Side-chain substitutions in a nanobody against limonene-1,2-epoxide hydrolase

How can a few loops grip a surface where charged and polar groups lie beside hydrophobic ones? They must cover the nonpolar side chains without stranding the polar ones. That is the problem posed by this site on limonene-1,2-epoxide hydrolase from an unclassified Arthrobacter. All structures and binding changes here come from computational modelling, and none is measured.

Target sequence: MSDSTPLECVLGLIRAVESGGGSESVRPYLADDFKLTEWPHVLSPTGAIRDFRETLSGAEQSRTVVRDQHFDIVRSTSEGGRVVLEMNWSATLLLDLPHWNAGETIRARSTAVFEVVDGKIRSQDSYDCYFTEPGQEAVPAGGSVQDGA

Starting nanobody: QVQLQESGGGLVQAGGSLRLSCAASERLSLFGAVGWFRQGPGKEREFAAAILNPFGVTYYADSVKGRFTISRDNDKNTVYLQMNSLKPDDTAVYYCAAGGISKSKDLSKNFKADYWGQGTQVTVSS

The predicted pose of the binder on its target:
């Protein structure tokens, strides 16, 4: 990948997360001064700000919480070093969480905004909408219905 | 080397409240779990409460559920245990712990603490 674009860099991170390889898999894509802002959601009601070390630890921690992570990228927008992904995320839980038991599939509609500088991701803002109701995969009446993951 | 330092222990009458603090020398998000264990007179150390990362989910032993609340302040690298409706049976040395977990059930077995504080005494009198 001799001429990686900002979008290609971000997609590389997404594949690294899907691989389940933990901190070493995601490290190559992140700048040393990386900052993740996790905006409030059902599993983190106050949100979080994480630096490079915390993000790597979180990637490693996730290996004991989920397996089979998948991102279905619905739309991508890239201009300069700014990349926006709109995605459907899913994973199989290894631990009990509020609203879910181990073995269940957890799903979210997610948007993430990235800044890429010098071929590394310098920041990420994440906006995650989790589906917490049993059978919530279906859309409201009058819309498209999507069963299962 | 991670250091954990508990404070806030003491003597309290039954029905009273105490708040324990645990200051960590590292950011709490670096651990898979942070929490509290306790050891009463003549008893083995037992799990009391934990916060699991990355999602911050809380877990409690049945004996303290509804009476104890674990929380954290990430800016201060501090974990708290708010203990309400204290009973004489809550008398124990309370230990802060940090490490990881293998399962969310039976954390007395599955919370694998790598680091421990020195403990703080809580004594609940009748």
């Amino acid at each position: 990948m001799s001429d990686s674009t900002p979008l290609e860099c971000v997609l590389g991170l997404i594949r690294a997360v899907e691989s389940g390889g933990g901190s070493e898999s995601v490290r190559p894509y992140l700048a040393d001064d990386f900052k993740l802002t996790e905006w409030p959601h059902v599993l983190s009601p106050t949100g979080a700000i994480r630096d490079f070390r915390e993000t790597l630890s979180g990637a490693e921690q996730s290996r004991t919480v989920v397996r089979d992570q998948h991102f279905d990228i619905v739309r991508s927008t890239s201009e300069g070093g700014r990349v926006v992904l709109e995605m459907n995320w899913s994973a199989t839980l290894l631990l009990d969480l509020p609203h879910w038991n181990a073995g269940e599939t957890i799903r979210a509609r997610s948007t993430a905004v990235f800044e890429v500088v010098d071929g590394k991701i310098r920041s990420q803002d994440s906006y995650d909408c989790y589906f917490t109701e049993p059978g919530q995969e279906a859309v409201p009446a009058g819309g498209s219905v999507q069963d299962g993951a | 080397q991670v250091q954990l330092q508990e404070s806030g222990g003491g003597l309290v009458q039954a029905g009273g409240s105490l708040r324990l603090s645990c200051a960590a020398s590292e950011r709490l998000s670096l651990f898979g779990a942070v929490g509290w264990f306790r050891q009463g007179p003549g008893k083995e150390r037992e799990f009391a409460a934990a916060i699991l990362n990355p999602f911050g989910v809380t877990y409690y032993a049945d004996s303290v559920k509804g009476r104890f609340t674990i929380s954290r302040d990430n800016d201060k690298n501090t974990v708290y245990l708010q203990m309400n409706s204290l009973k004489p049976d809550d008398t124990a040395v309370y230990y802060c712990a940090a490490g990881g977990i293998s399962k969310s059930k039976d954390l007395s077995k599955n919370f694998k603490a790598d680091y421990w504080g020195q403990g703080t005494q809580v004594t609940v009198s009748s």

Numbering is sequential along each chain and follows no antibody scheme. Residues belong to the binder unless marked as the target's.

In the starting model, CDR1 lies against a target helix, with E26 and R27 forming salt bridges to target R53 and E54. In CDR2, F55 and V57 meet hydrophobic side chains, while CDR3 makes only light contact. Each step alters the template, the best design so far, and its substitutions are kept only if it becomes the new template.

1. Predicted binding, given E26R+N53G, drops sharply. The model cannot place the binder with confidence, so the new contacts are unknown. E26 had paired with target R53, whereas N53 in CDR2 only grazed target Q61 and V65. Facing one arginine with another could be repulsive, but the two substitutions are not separated here.

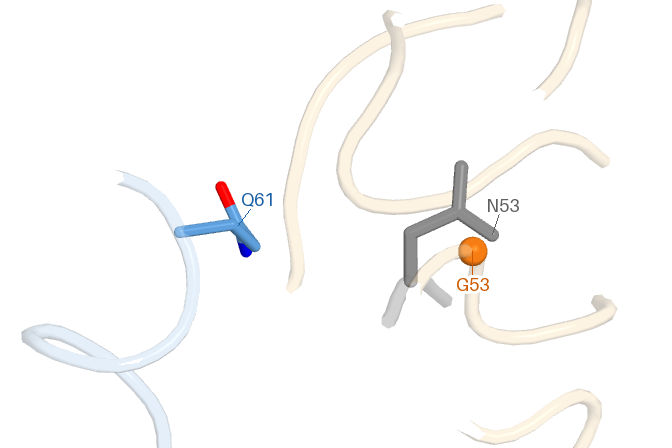
N53G near target Q61, with the old side chain in gray, the new one in orange and target residues in blue. Dashes in these pictures mark polar contacts in a single prediction; only those that persist from model to model count as bonds in the text.

2. K105F is predicted to destabilize the complex. The CDR3 lysine only brushed target D96, while phenylalanine rests against target L94, L95 and A102. The added hydrophobic contact does not pay off, perhaps because a positive charge is better suited to the neighbourhood of that aspartate.

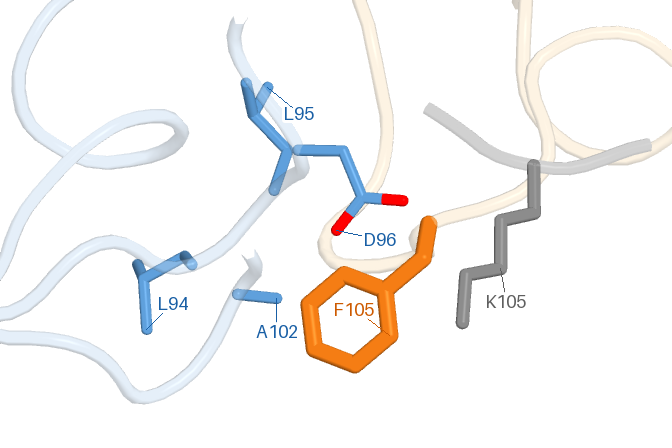
K105F with target L94, L95, D96 and A102.

3. G32M+Y59W likely makes a far poorer binder than the template. G32 in CDR1 sat just within reach of target Q61, and Y59 in CDR2 hydrogen-bonded to the backbone of target D96. No reliable pose emerges. Crowding at position 32 or loss of the tyrosine hydroxyl could be responsible.

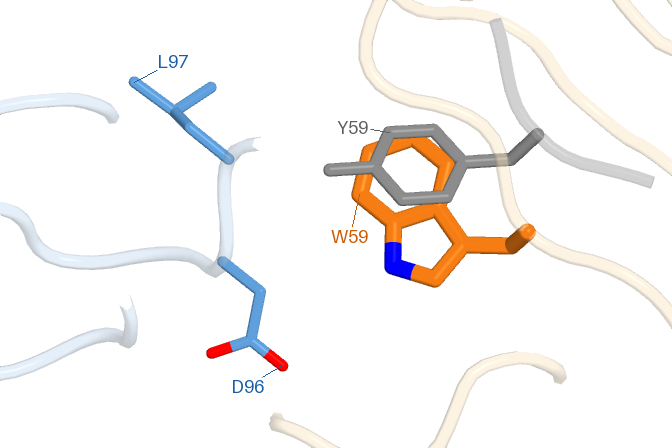
Y59W with target D96 and L97.

4. The modelled consequence of P54S+S104L is roughly preserved binding. In CDR2, serine gives up proline's backbone hydrogen bond to target R50. In CDR3, leucine keeps the contact with target L95 and also reaches target T64. The pose shifts and Y59 loses its bond to target D96, so gains and losses may cancel.

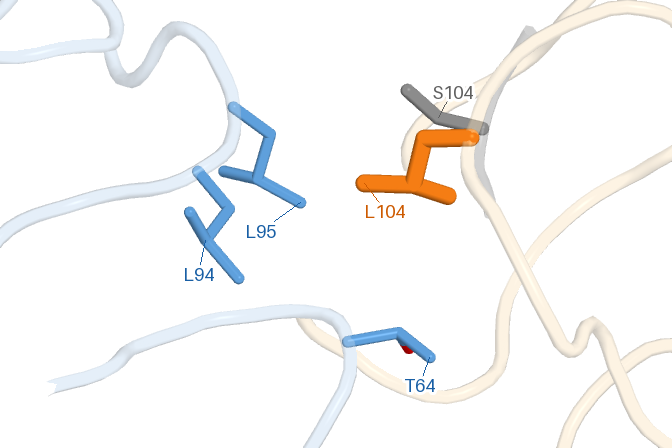
S104L with target T64, L94 and L95, the old binder overlaid on the new pose.

5. With I101L+N110A in CDR3, the expected outcome is a decline. Position 101 only skims the target near its T64 with either side chain, and position 110 makes no lasting contact. Yet S29 and F31 lose their hydrogen bonds to the target helix, which suggests an indirect effect on how CDR1 sits.

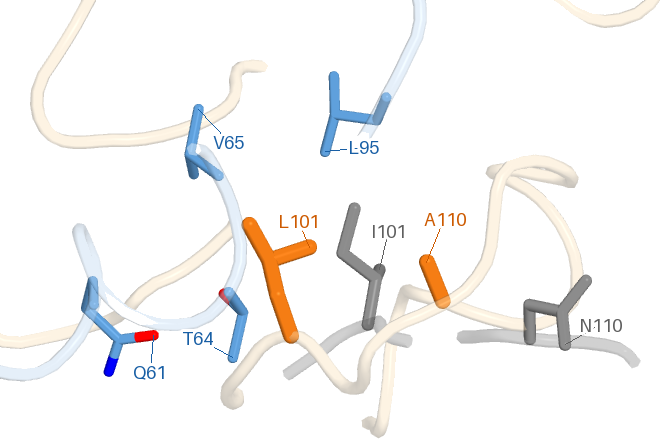
I101L+N110A with target Q61, T64, V65 and L95.

6. Introducing G32Y greatly lowers predicted affinity. A glycine at the edge of contact with target Q61 becomes a bulky ring, and the model finds no convincing way to dock the binder. The position probably lacks room for a large side chain, or needs glycine's backbone freedom.

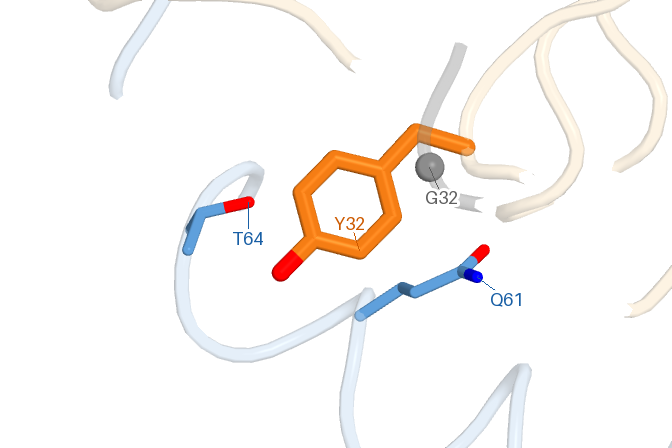
G32Y with target Q61 and T64.

7. Computed binding, given S29G+S102G, stays about level. S29 had hydrogen-bonded to target E54 and Q61, and glycine retains a bond to target E54 through its backbone. Position 102 in CDR3 has no steady partner before or after. Neither hydroxyl appears essential.

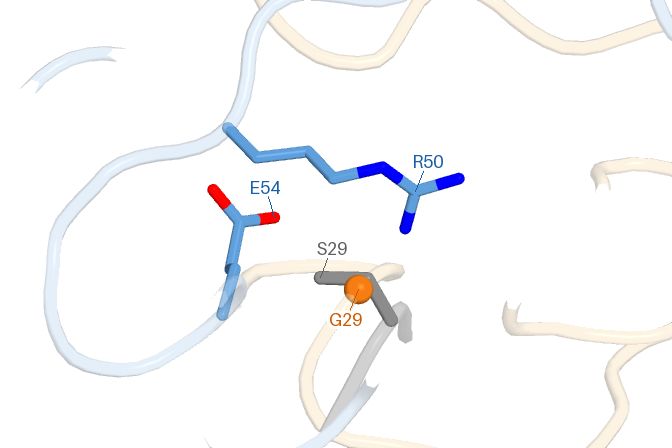
S29G with target R50 and E54.

8. G56I is predicted to stabilize the complex. This CDR2 glycine had no persistent contact, whereas isoleucine lies against target S44 and forms a backbone-to-backbone hydrogen bond with target L43. The side chain plausibly holds the loop where the two main chains can pair. This design becomes the template.

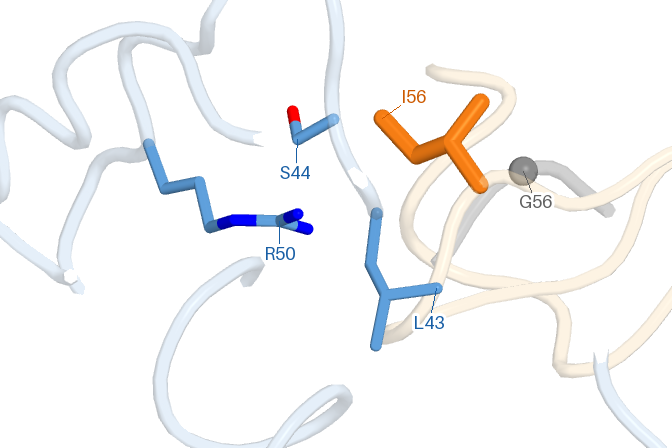
G56I with target L43, S44 and R50.

9. R27N+I56V likely gives a much weaker binder than the template. Asparagine replaces the salt bridge to target E54 with a plain hydrogen bond. The shorter valine still touches target S44 but loses the backbone pairing with target L43. Both changes look conservative in polarity, yet either loss could be costly.

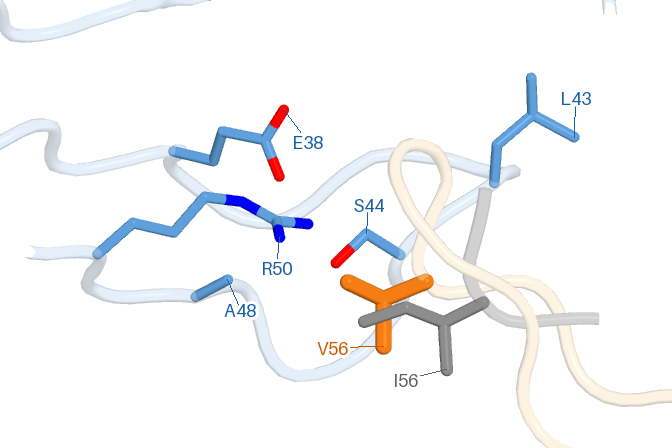
I56V with target E38, L43, S44, A48 and R50.

10. The modelled consequence of P54F is strengthened binding. Proline lay against target Q61 and S62, with a backbone bond to target R50. Phenylalanine covers target S62 and V65, and its backbone bonds to target Q61 instead. R27 also gains a salt bridge to target D51. The broad ring probably fits this face of the helix better, and the design is the new template.

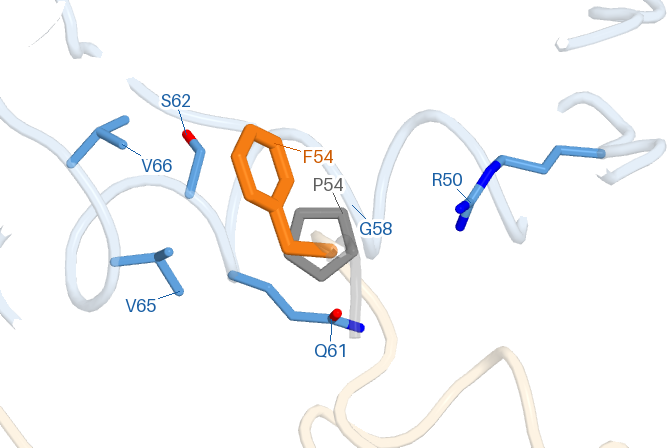
P54F with target R50, G58, Q61, S62, V65 and V66.

11. With N53G+I56L, the expected outcome is little change. Glycine drops asparagine's contacts with target Q61 but keeps the backbone bond to target R50. Leucine preserves both the contact with target S44 and the pairing with target L43, so it seems a workable substitute for isoleucine.

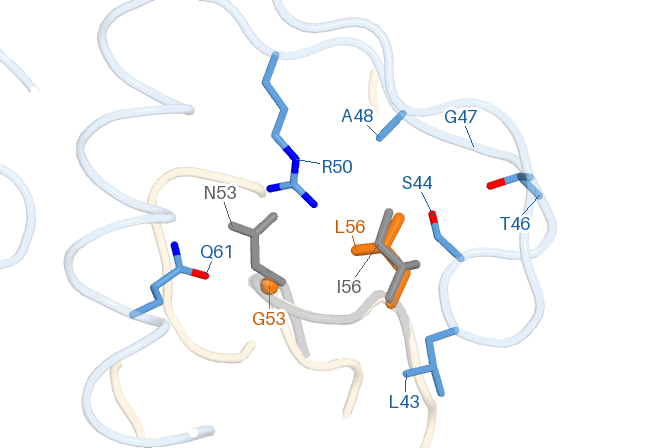
N53G+I56L with target L43, S44, R50 and Q61.

12. Introducing G32L+F54S sharply lowers predicted affinity. Leucine now presses against target Q61, and N53 loses its hold on that residue. Serine hydrogen-bonds to the same glutamine but gives up the ring's cover of target S62 and V65. Either substitution could be at fault, though every design with a larger residue at position 32 has fared badly.

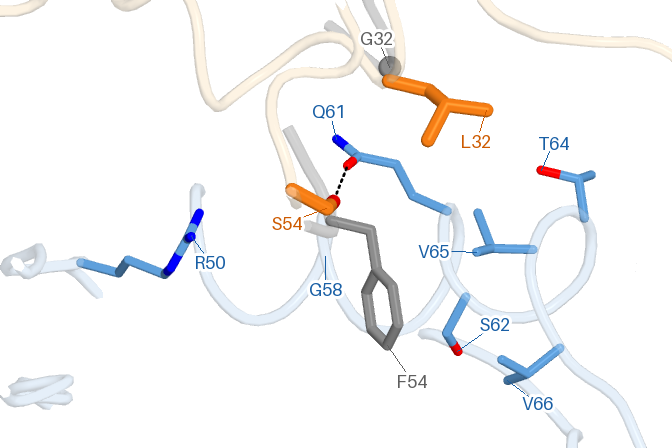
G32L+F54S with target Q61, S62, V65 and V66.

13. Predicted binding, given S29G+K105R, rises. G29 bonds through its backbone to target E54 and Q61. Arginine keeps lysine's contact with target A102 and adds both a salt bridge and a backbone pairing with target D96. S29G was part of a neutral pair in step 7, which points toward the arginine without isolating it. Both substitutions enter the template.

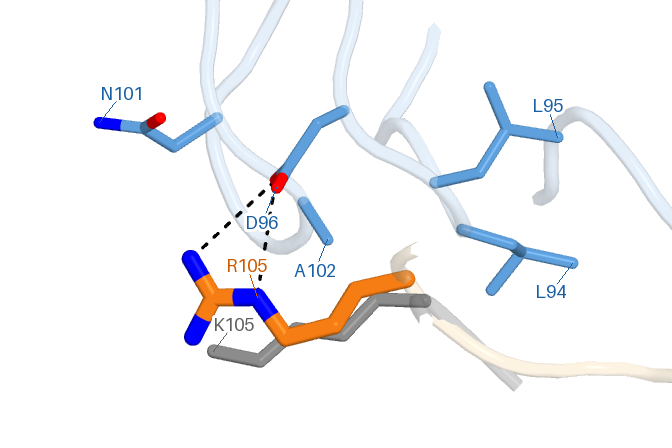
K105R with target L94, L95, D96, N101 and A102.

14. L30S is predicted to destabilize the complex severely. This CDR1 leucine lay across target R53 and E54, with a backbone bond to target S57. Serine hardly reaches the helix, and the salt bridge from E26 to target R53 disappears too. Long charged side chains have nonpolar stems, and leucine probably braces them for their partners.

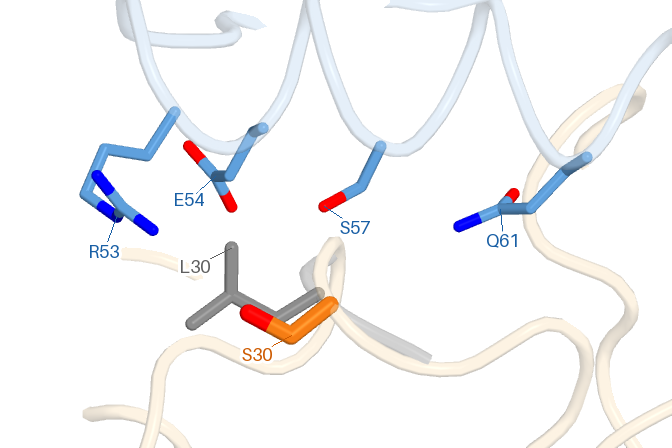
L30S with target R53, E54, S57 and Q61.

15. F55L likely leaves a far poorer binder than the template. The ring nestled among target L43, V65, V66 and L97, a patch that leucine only grazes. Backbone bonds made by F54, I56 and R105 are also lost. Hydrophobicity alone seems insufficient: filling this patch may seat the surrounding loops.

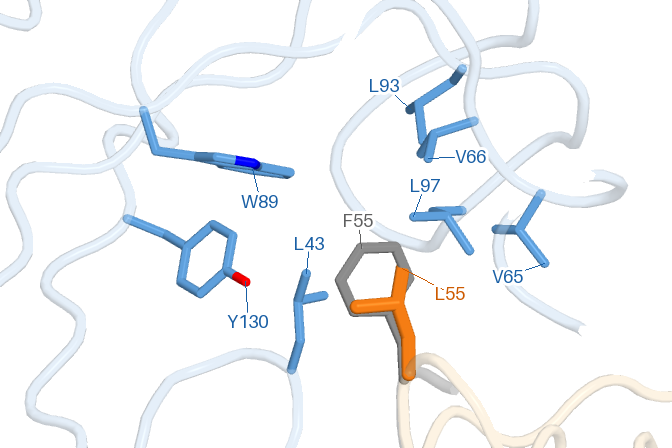
F55L with target L43, V65, V66, W89, L93, L97 and Y130.

16. The modelled consequence of N53D+S104I is weakened binding. Aspartate adds a salt bridge to target R50 and keeps the contacts with target Q61, while position 104 remains peripheral. G29 loses its bond to target E54, and F54 and F55 slip off target V66. The new ion pair may not repay these losses or the cost of stripping water from a charge.

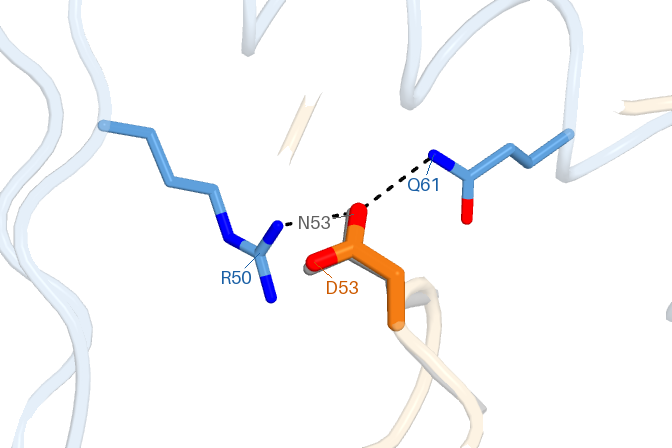
N53D with target R50 and Q61.

17. With F54M, the expected outcome is a decline. Methionine still reaches target S62, V65 and V66, but the backbone bond to target Q61 is gone and F55 loses touch with target V66. A flexible chain apparently supports this arrangement less well than a rigid ring.

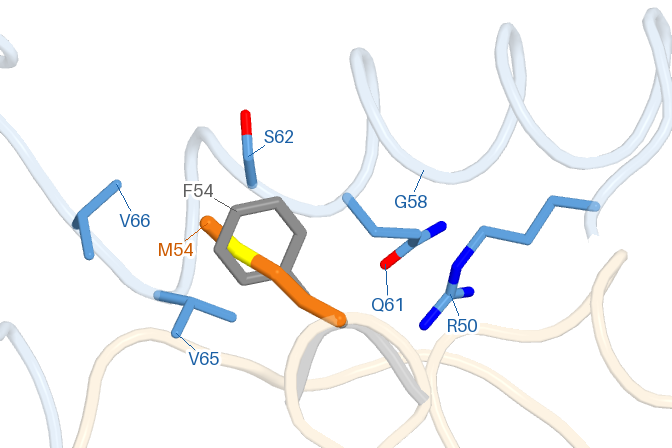
F54M with target R50, G58, Q61, S62, V65 and V66.

18. Introducing N53G alone keeps predicted affinity about the same. The side-chain hydrogen bonds to target R50 and Q61 vanish, but the backbone bond to target R50 remains and F54 adds its own. The amide thus seems dispensable here. That casts suspicion on E26R in step 1, although the template has since changed.

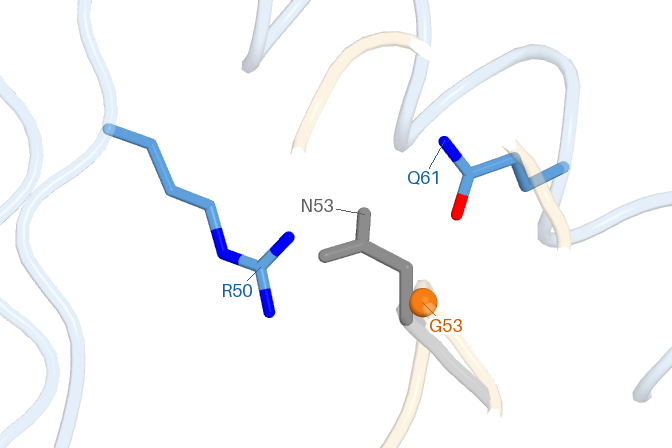
N53G with target R50 and Q61.

The best design is the template from step 13, carrying S29G+P54F+G56I+K105R. It is predicted to bind far better than the starting nanobody, and its interface is modelled with confidence.

Final nanobody: QVQLQESGGGLVQAGGSLRLSCAASERLGLFGAVGWFRQGPGKEREFAAAILNFFIVTYYADSVKGRFTISRDNDKNTVYLQMNSLKPDDTAVYYCAAGGISKSRDLSKNFKADYWGQGTQVTVSS

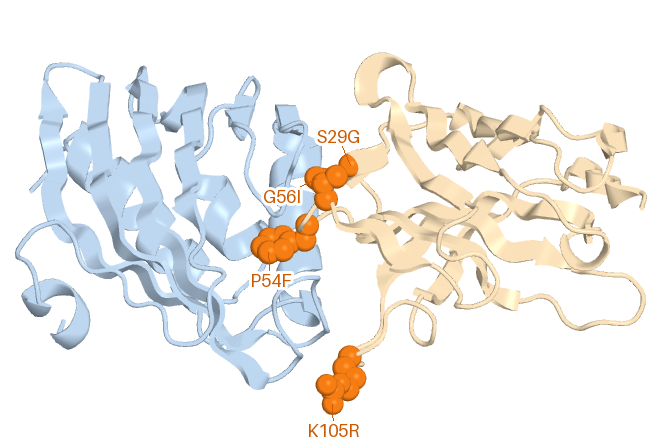
The final complex, with the target in pale blue, the binder in pale orange and side chains that differ from the start as orange spheres.

For this target, the predictions favor a well-filled hydrophobic centre in CDR2. That means phenylalanine at 55 against target L43, V65, V66 and L97, another at 54 over target S62 and V65, and isoleucine or leucine at 56, where the backbone pairs with target L43. In CDR1, they favor leucine at 30 beside the charged pair E26 and R27, which complement target R53, D51 and E54. In CDR3, the preferred design sets arginine at 105 against target D96. Positions 29 and 53 can work through their backbones alone.

The predictions argue against enlarging G32, shrinking L30 or F55, replacing F54 with methionine, or placing phenylalanine at 105. Altering the charges at 26 and 27 also looks risky, though neither change is tested alone.